Biochemist: The target is oncomodulin-1, with this sequence: MSITDVLSADDIAAALQECRDPDTFEPQKFFQTSGLSKMSANQVKDVFRFIDNDQSGYLDEEELKFFLQKFESGARELTESETKSLMAAADNDGDGKIGAEEFQEMVHS

The starting nanobody is: EVQLVESGGGLVQTGDSLRLSCAASGSLSEILSMAWFRQAPGKQRELVARVFSSGSTKYADFAKVRFTISRDTAKQTVYLQMSSLRPEDTAVYYCAVRDISGRYWGQGTQVTVSS

Folding the sequences together gives this model.
């Protein structure tokens, strides 16, 4: 399964270019440019399941630093600051994990 | 079961237009993308165009100017408008649909372009 079957490779490239420098990742901008924000709630949850590599149902902070790499294997890691900000933005129910519903809510916020 | 039904193929002349359509039905999760591929005799199947649920599209280089992909989300139908057809466009054209579970293929529709 390739992510480029469900998101345009050109849109992914544009989104990654916008945040290529460390500490320039802005989640909402990434979701807009990549096309994620234009998908339905169920479609966004389906994309989450593609990027959840171990099929645990959640992304934790260790996995989040590789967030951009889930869209392009050569992409940079998120900085520690970016990773913590992304975790904080997704959901603060205190378990340190992002599930499909939290991801979808963040994408459409 | 998932079924994809292509239509609109046929024998046409160089310079003509055709519109292909493909309707998806059955036990599908929400569709994430729809695409057209083609396969000429003795050649490998190649992407013609894809439309993503985001609304974005992708075209092969040979298709960028002459072909337009579109979809009707309500009918789960994808179209390929082909203009200025040439003999080298002769192929079986296949519809493909992607959901979370996999990729599904239609049976193909023959397009033959005579000189």
């Amino acid at each position: 399964m390739s992510i480029t079957d469900v998101l345009s490779a050109d849109d992914i490239a544009a989104a990654l270019q916008e945040c290529r420098d460390p500490d320039t990742f802005e989640p909402q901008k990434f979701f807009q440019t990549s096309g994620l924000s234009k998908m339905s709630a169920n479609q966004v949850k389906d994309v989450f399941r593609f990027i959840d590599n171990d099929q645990s149902g959640y992304l934790d902070e260790e996995e989040l630093k590789f967030f951009l790499q889930k869209f392009e294997s050569g992409a940079r890691e998120l900085t520690e600051s970016e990773t913590k900000s992304l975790m904080a933005a997704a959901d603060n129910d205190g378990d340190g994990k992002i599930g499909a519903e939290e991801f979808q809510e963040m994408v459409h916020s | 079961e998932v079924q994809l039904v292509e239509s609109g193929g046929g024998l046409v002349q160089t310079g003509d237009s055709l519109r292909l359509s493909c309707a998806a039905s059955g036990s599908l999760s929400e569709i994430l993308s729809m695409a057209w591929f083609r396969q000429a005799p003795g050649k490998q199947r190649e992407l013609v165009a894809r439309v993503f649920s985001s609304g974005s599209t992708k075209y092969a280089d040979f298709a960028k100017v002459r072909f337009t992909i579109s979809r009707d989300t309500a009918k789960q139908t994808v179209y390929l408008q082909m203009s200025s057809l040439r003999p080298e466009d002769t192929a079986v054209y296949y519809c493909a649909v992607r959901d979370i579970s996999g990729r599904y293929w239609g049976q193909g529709t023959q397009v033959t372009v005579s000189s």

Structural biologist: Nothing here is measured; every structure and outcome is a computed prediction.

Biochemist: Numbering sequentially along each chain, the first round puts phenylalanine in place of both Ser53 and Ser54 in the nanobody's CDR2. Is it predicted to become less sticky?

Structural biologist: Yes, much less, with no reliable pose. Ser53 only grazes the target's Lys38, Met39 and Gln43, while Ser54 rests against its Gly35. Two rings may be too bulky there. The starting design remains our template, the best so far.

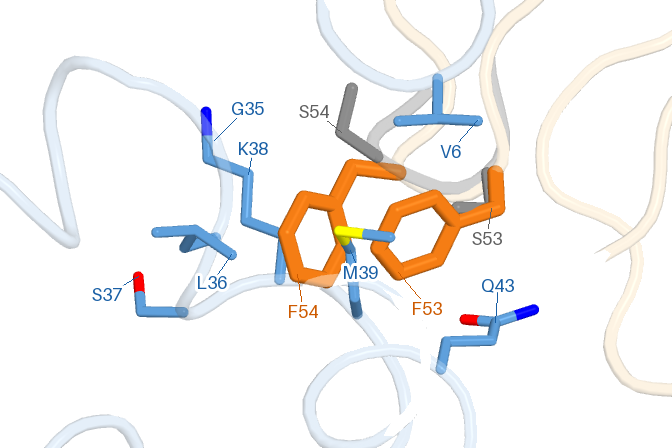
Phenylalanines 53 and 54 overlaid on the template's pose near target Gly35, Lys38 and Gln43, with old side chains gray, new ones orange and target residues blue. Only one of the repeated predictions is pictured each time, with dashes for its possible hydrogen bonds; a bond that most other predictions lack is treated as absent in the text.

Biochemist: With tryptophan in place of Leu32 in CDR1 and methionine in place of Asp99 in CDR3, is it expected to bind worse?

Structural biologist: Yes, far worse, and it has no dependable placement. Leu32 nestles among the target's Val6, Gln43, Asp46 and Phe50, whereas Asp99 only brushes Phe50. I suspect tryptophan overfills the leucine's space, though methionine could contribute.

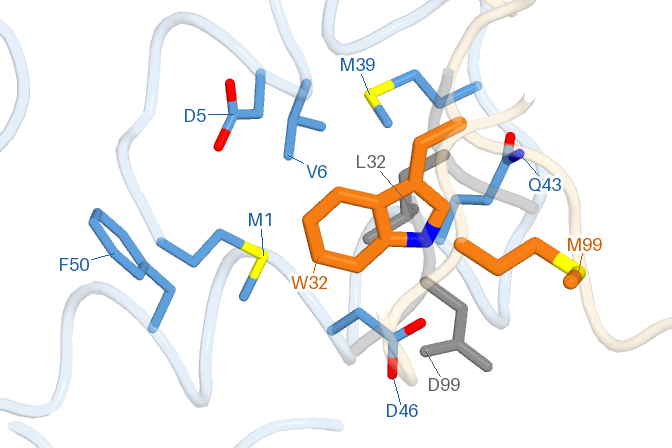
Tryptophan 32 and methionine 99 with target Val6, Gln43, Asp46 and Phe50.

Biochemist: Does leucine in place of Ile31, with tyrosine in place of Leu32, improve predicted binding?

Structural biologist: No, it makes it worse. Residue 31 keeps its backbone hydrogen bond to target Gln43. Tyr32 hydrogen-bonds to target Asp46 and reaches Met1 and Met39, but loses Phe50. Binder Ser53 and Arg98 gain contacts, yet Glu30 lets go of target Asn42, and Ser33 of the Asp5 backbone. The gains apparently don't repay disturbing CDR1.

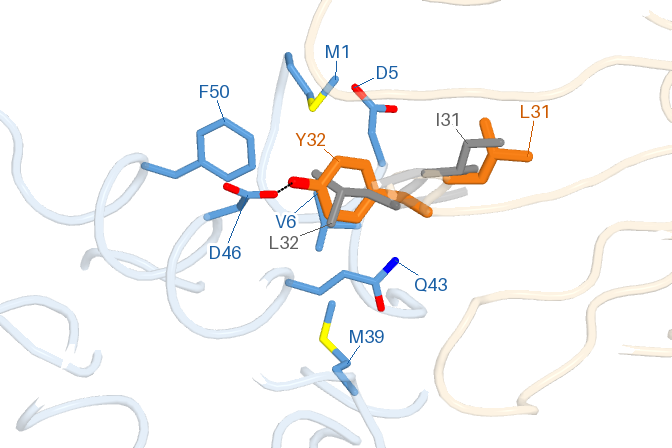
Leucine 31 and tyrosine 32 with target Met1, Val6, Gln43 and Asp46.

Biochemist: Take leucine in place of Ser54 and phenylalanine in place of Arg98. Less sticky in the prediction?

Structural biologist: Yes, by a lot, with no convincing pose. Ser54 lies against target Gly35, and Arg98, in CDR3, against Met1. Serine can approach a glycine's backbone closely, where leucine might collide, but the mutations aren't tested separately.

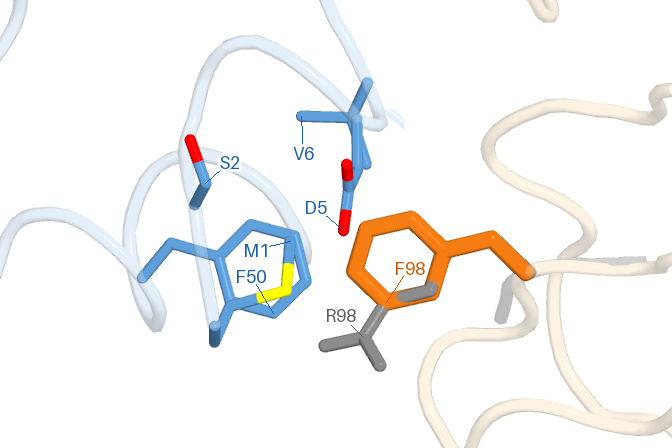
Phenylalanine 98 overlaid on the template's pose near target Met1, Asp5 and Val6.

Biochemist: Is tryptophan in place of Phe52, with proline in place of Ile100, expected to bind worse?

Structural biologist: Yes, much worse; the complex is uncertain. Phe52 in CDR2 covers the target from Asp5 to Ser8, and Ile100 in CDR3 leans on its Asp46 and Phe50. A larger ring could spoil the first fit, and proline's constrained backbone the second.

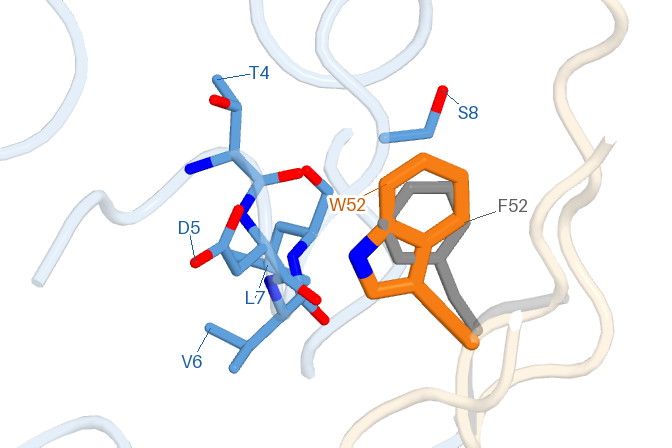
Tryptophan 52 overlaid on the template's pose beside target Asp5, Val6, Leu7 and Ser8.

Biochemist: Does tyrosine in place of Arg98, with leucine in place of Ile100, improve modelled binding?

Structural biologist: No, it falls sharply. Tyr98 keeps target Met1 and adds Asp5, and binder Arg50 forms a salt bridge with Asp5. But Leu100, while retaining Asp46, trades target Phe50 for Arg49, and binder Glu30 loses its hydrogen bond to Asn42. Leucine branches farther out than isoleucine, which may suit Phe50 less well.

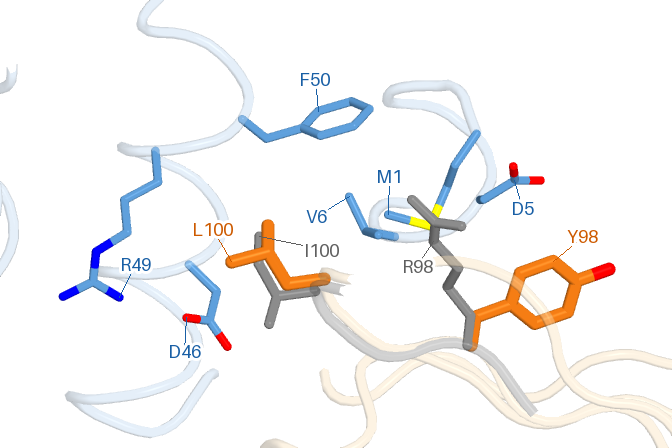
Tyrosine 98 and leucine 100 with target Met1, Asp5, Asp46, Arg49 and Phe50.

Biochemist: With arginine in place of Ser56 and threonine in place of Asp99, does predicted stickiness drop?

Structural biologist: Yes, steeply, and no trustworthy pose emerges. Ser56 in CDR2 hydrogen-bonds to target Asp11, while Asp99 hardly participates. Arginine complements an aspartate's charge, but may be too long for a gap that serine spans.

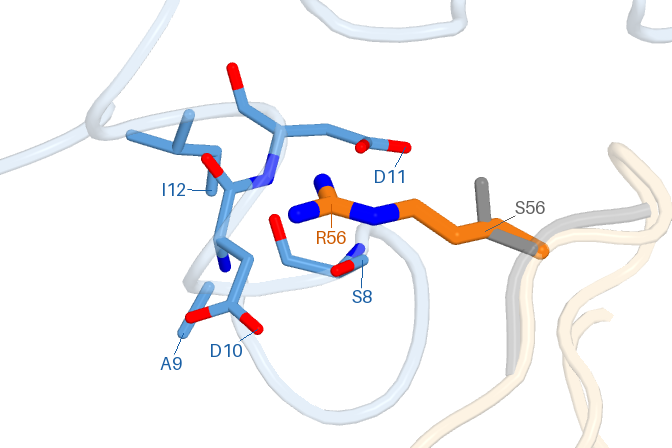
Arginine 56 overlaid on the template's pose near target Ser8, Asp10 and Asp11.

Biochemist: Is tryptophan in place of Ser53, alone, expected to bind worse?

Structural biologist: Yes, far worse, without a credible pose. Here one mutation is responsible. Serine's light touch on target Lys38, Met39 and Gln43 evidently doesn't mean there is room for a large ring.

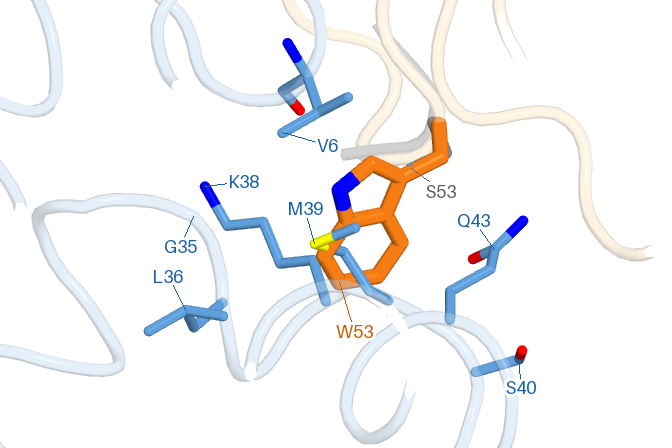
Tryptophan 53 overlaid on the template's pose near target Lys38, Met39 and Gln43.

Biochemist: Does lysine in place of Phe52 improve computed binding?

Structural biologist: No, it becomes much worse, and the placement is unreliable. Although target Asp5 is nearby, a flexible, charged chain probably can't replace the flat, nonpolar face that phenylalanine lays along Asp5, Val6, Leu7 and Ser8.

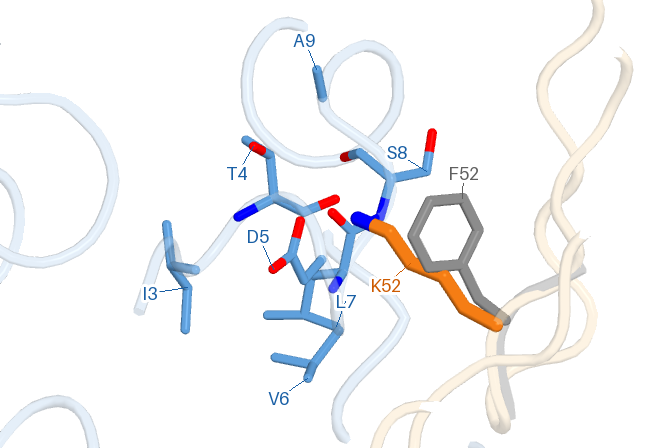
Lysine 52 overlaid on the template's pose beside target Asp5 through Ser8.

Biochemist: And histidine in place of Phe52, with leucine in place of Arg98? Predicted to be less sticky?

Structural biologist: Yes, far less, with no settled pose. Histidine offers the target's Val6 and Leu7 a smaller, more polar ring, so being aromatic may not suffice. Changing the residue against target Met1 could also matter.

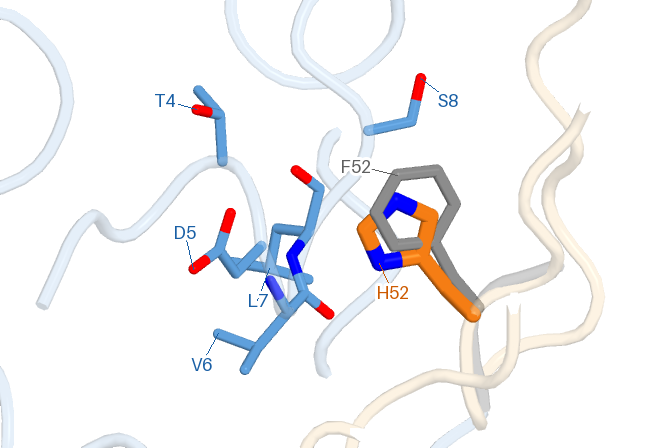
Histidine 52 overlaid on the template's pose beside target Asp5, Val6 and Leu7.

Biochemist: Is aspartate in place of Glu30, with methionine in place of Leu32, expected to bind worse?

Structural biologist: Yes, much worse. Glu30 in CDR1 hydrogen-bonds to target Ser40 and Asn42; aspartate, one carbon shorter, only lies against Gln43. Met32 keeps target Val6 and Asp46 but loses Gln43 and Phe50. Binder Ser53 gains a hydrogen bond to Gln43, seemingly too little to make up for the lost reach and fit.

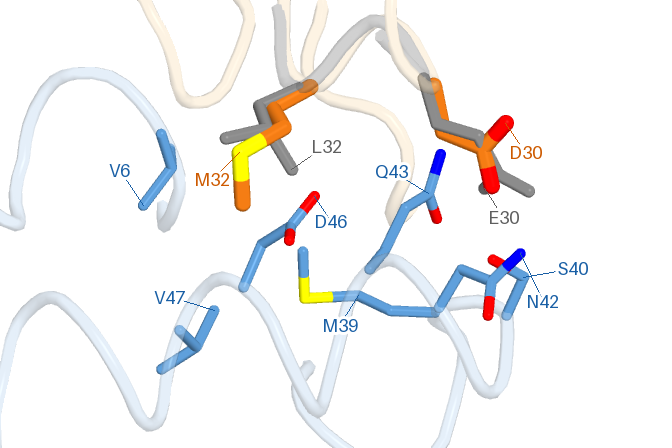
Aspartate 30 and methionine 32 with target Val6, Ser40, Asn42, Gln43 and Asp46.

Biochemist: Does phenylalanine in place of the nanobody's Arg50 improve predicted binding?

Structural biologist: No, it is far worse. The nanobody adopts a different pose, with the new ring against target Ser109. Arg50 in CDR2 only skims target Asp5 in the template, but its positive charge may help set the orientation.

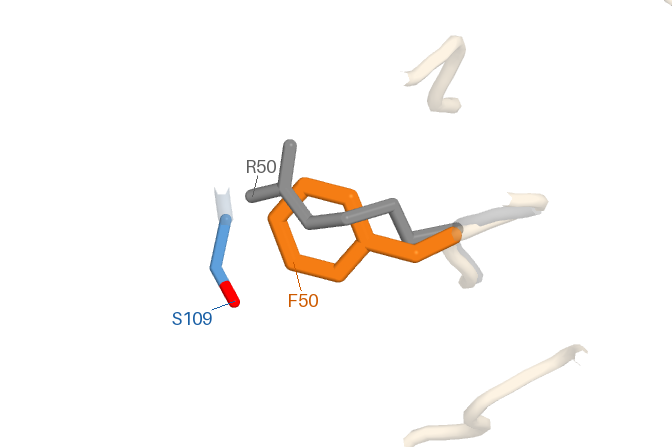
Phenylalanine 50 beside target Ser109, with the old binder overlaid on the new pose.

Biochemist: With valine in place of Phe52 and glycine in place of Ile100, is it modelled as less sticky?

Structural biologist: Yes, much less, and no pose is secure. Valine offers less surface to target Asp5 through Ser8, and glycine has no side chain for Asp46 and Phe50. Both plausibly leave gaps.

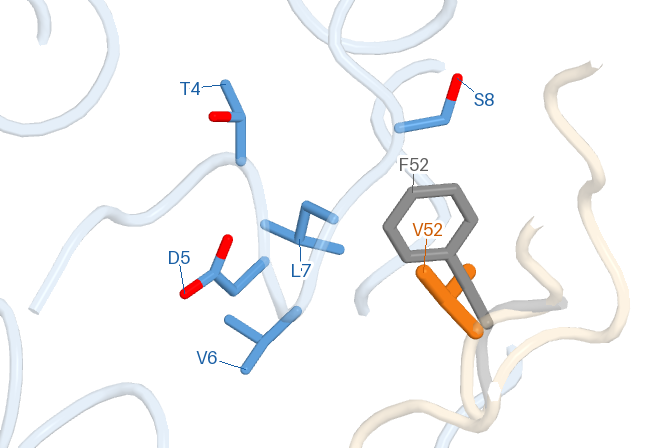
Valine 52 overlaid on the template's pose beside target Asp5 through Ser8.

Biochemist: Is methionine in place of Ser29, with tyrosine in place of Asp99, expected to bind worse?

Structural biologist: No, better, and this becomes the template. Residue 29 in CDR1 has no lasting target contact before or after, and Tyr99 has none either. Elsewhere, binder Arg50 gains a salt bridge to target Asp5, and Arg98 settles against Asp5 too. The effect may be indirect, through loop shape or removal of a negative charge, and I can't credit either mutation alone.

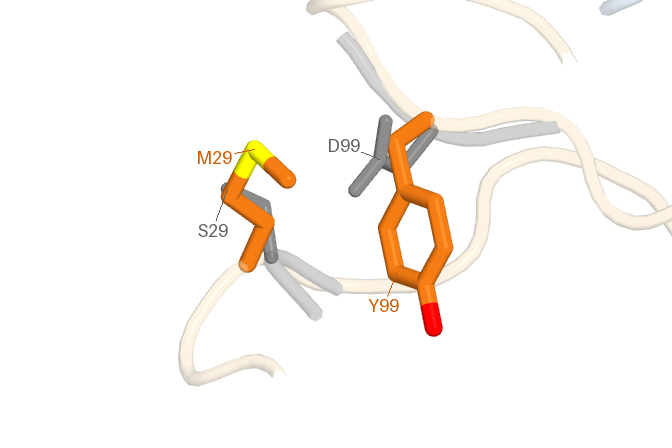
Methionine 29 and tyrosine 99, with no target residue close enough to draw.

Biochemist: On that template, does glutamate in place of Arg98 improve predicted binding?

Structural biologist: Yes, and it is carried forward. Arg98 lies against target Met1 and Asp5 and forms a salt bridge with the latter. Glu98 gives up Met1 and the bridge, and sits against Asp5, negative beside negative. That should be unfavorable, so these contacts don't explain the gain.

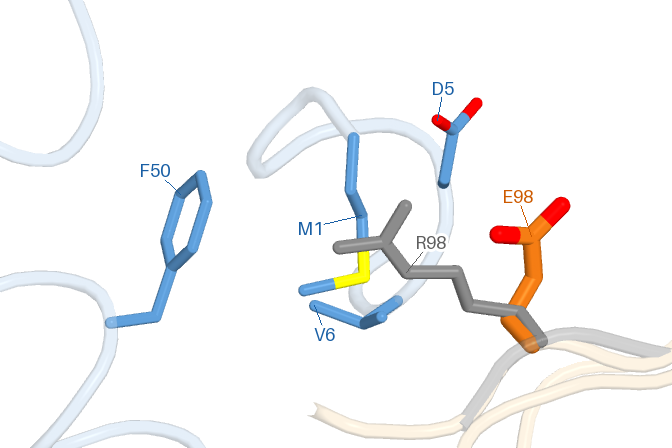
Glutamate 98 with target Met1, Asp5, Val6 and Phe50.

Biochemist: Now tyrosine in place of Ser33 and alanine in place of Tyr99. Less sticky, as predicted?

Structural biologist: Yes, far less, with no reliable pose. Ser33 in CDR1 hydrogen-bonds to the backbone of target Asp5, and tyrosine's hydroxyl would sit much farther out. Tyr99 only brushes target Met1, though it may support its own loop.

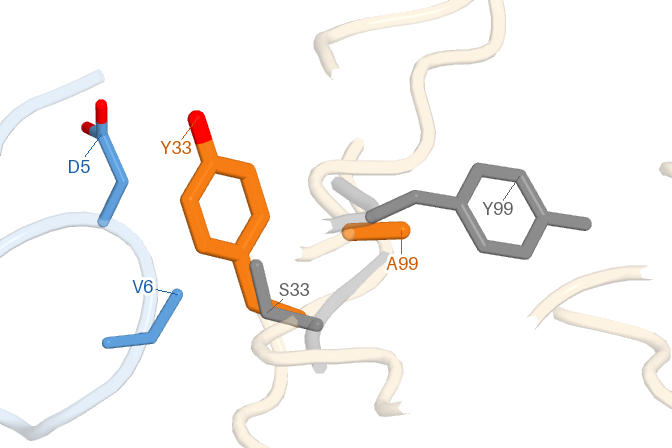
Tyrosine 33 and alanine 99 overlaid on the template's pose, with target Asp5 and Val6.

Biochemist: Is leucine in place of Ser56, with aspartate in place of Tyr99, expected to bind worse?

Structural biologist: Yes, much worse, and its placement is uncertain. Leucine's side chain cannot hydrogen-bond to target Asp11. Aspartate at 99 is compatible with a pose in the starting design, so I suspect leucine more, though the reversal may cost something too.

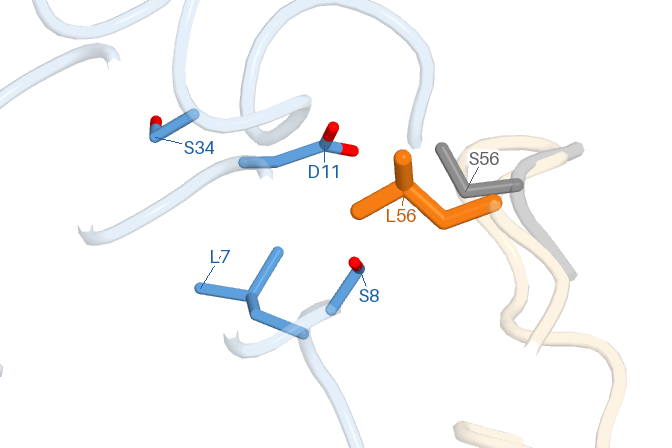
Leucine 56 overlaid on the template's pose near target Leu7, Ser8 and Asp11.

Biochemist: Does asparagine in place of Glu98, with glutamate in place of Arg103, improve computed binding?

Structural biologist: Yes, giving a new template. Neutral Asn98 rests on target Met1 and removes the like charge beside Asp5. In CDR3, Arg103's salt bridge to Asp5 goes, and Glu103 makes no regular contact. Binder Glu30 regains its hydrogen bond to target Asn42. Relieving repulsion may help, but the two mutations can't be separated.

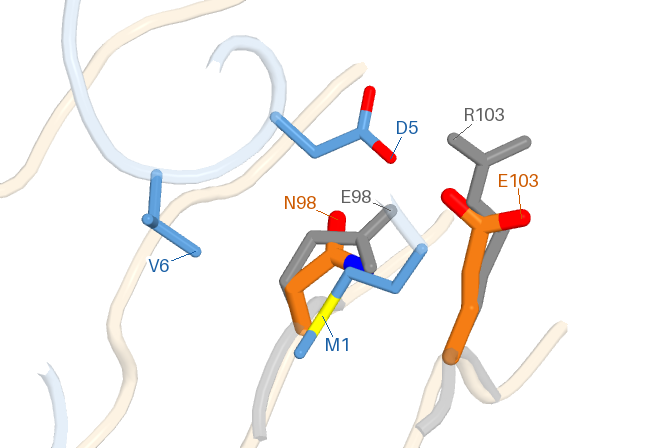
Asparagine 98 and glutamate 103 with target Met1, Asp5 and Val6.

Biochemist: With histidine in place of Leu32 and aspartate in place of Ser53, does predicted stickiness fall?

Structural biologist: Yes, greatly, leaving no dependable pose, so the template stands. Histidine brings a polar ring where leucine fits against target Val6, Gln43 and Asp46. Aspartate might pair with target Lys38, but could be crowded beside Met39 and Gln43.

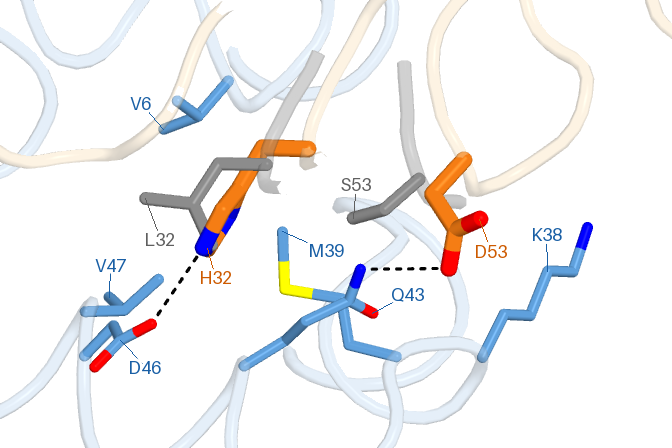
Histidine 32 and aspartate 53 with target Val6, Lys38, Gln43 and Asp46.

Biochemist: Which design is best overall?

Structural biologist: The one carrying Met29, Asn98, Tyr99 and Glu103. It has a confidently modelled interface and is predicted to bind far better than the start. Its sequence is: EVQLVESGGGLVQTGDSLRLSCAASGSLMEILSMAWFRQAPGKQRELVARVFSSGSTKYADFAKVRFTISRDTAKQTVYLQMSSLRPEDTAVYYCAVNYISGEYWGQGTQVTVSS

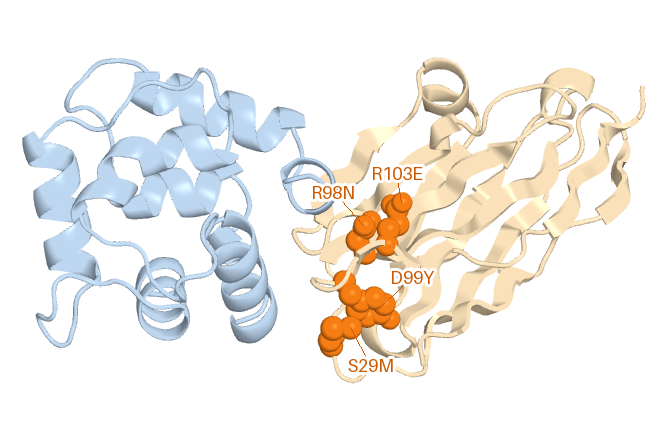
The final complex, with the target pale blue, the binder pale orange and side chains that differ from the start as orange spheres.

Biochemist: So what does this target want from a binder?

Structural biologist: The predictions favor nonpolar side chains of particular shapes: the binder's Phe52 along target Asp5 to Ser8, Leu32 against Val6, Gln43 and Asp46, and Ile100 against Asp46 and Phe50. They also favor polar groups with the proper reach: Glu30 to target Ser40 and Asn42, Ser33 to the Asp5 backbone, Ser56 to Asp11, and Arg50 to the Asp5 side chain. The backbone of binder Ile31 holds target Gln43, and small serines suit positions 53 and 54.

They disfavor bulk at those serines, a shorter acid at 30, and the replacements tried at 32, 50, 52 and 100, although much of that evidence comes from paired mutations. The gains involve positions 29, 98, 99 and 103, at or beyond the edge of the interface, ending with neutral Asn98 against target Met1. Extra salt bridges to Asp5 are not necessarily a benefit, since two improvements each give one up. What the predictions favor is preserving the central fit and varying its surroundings.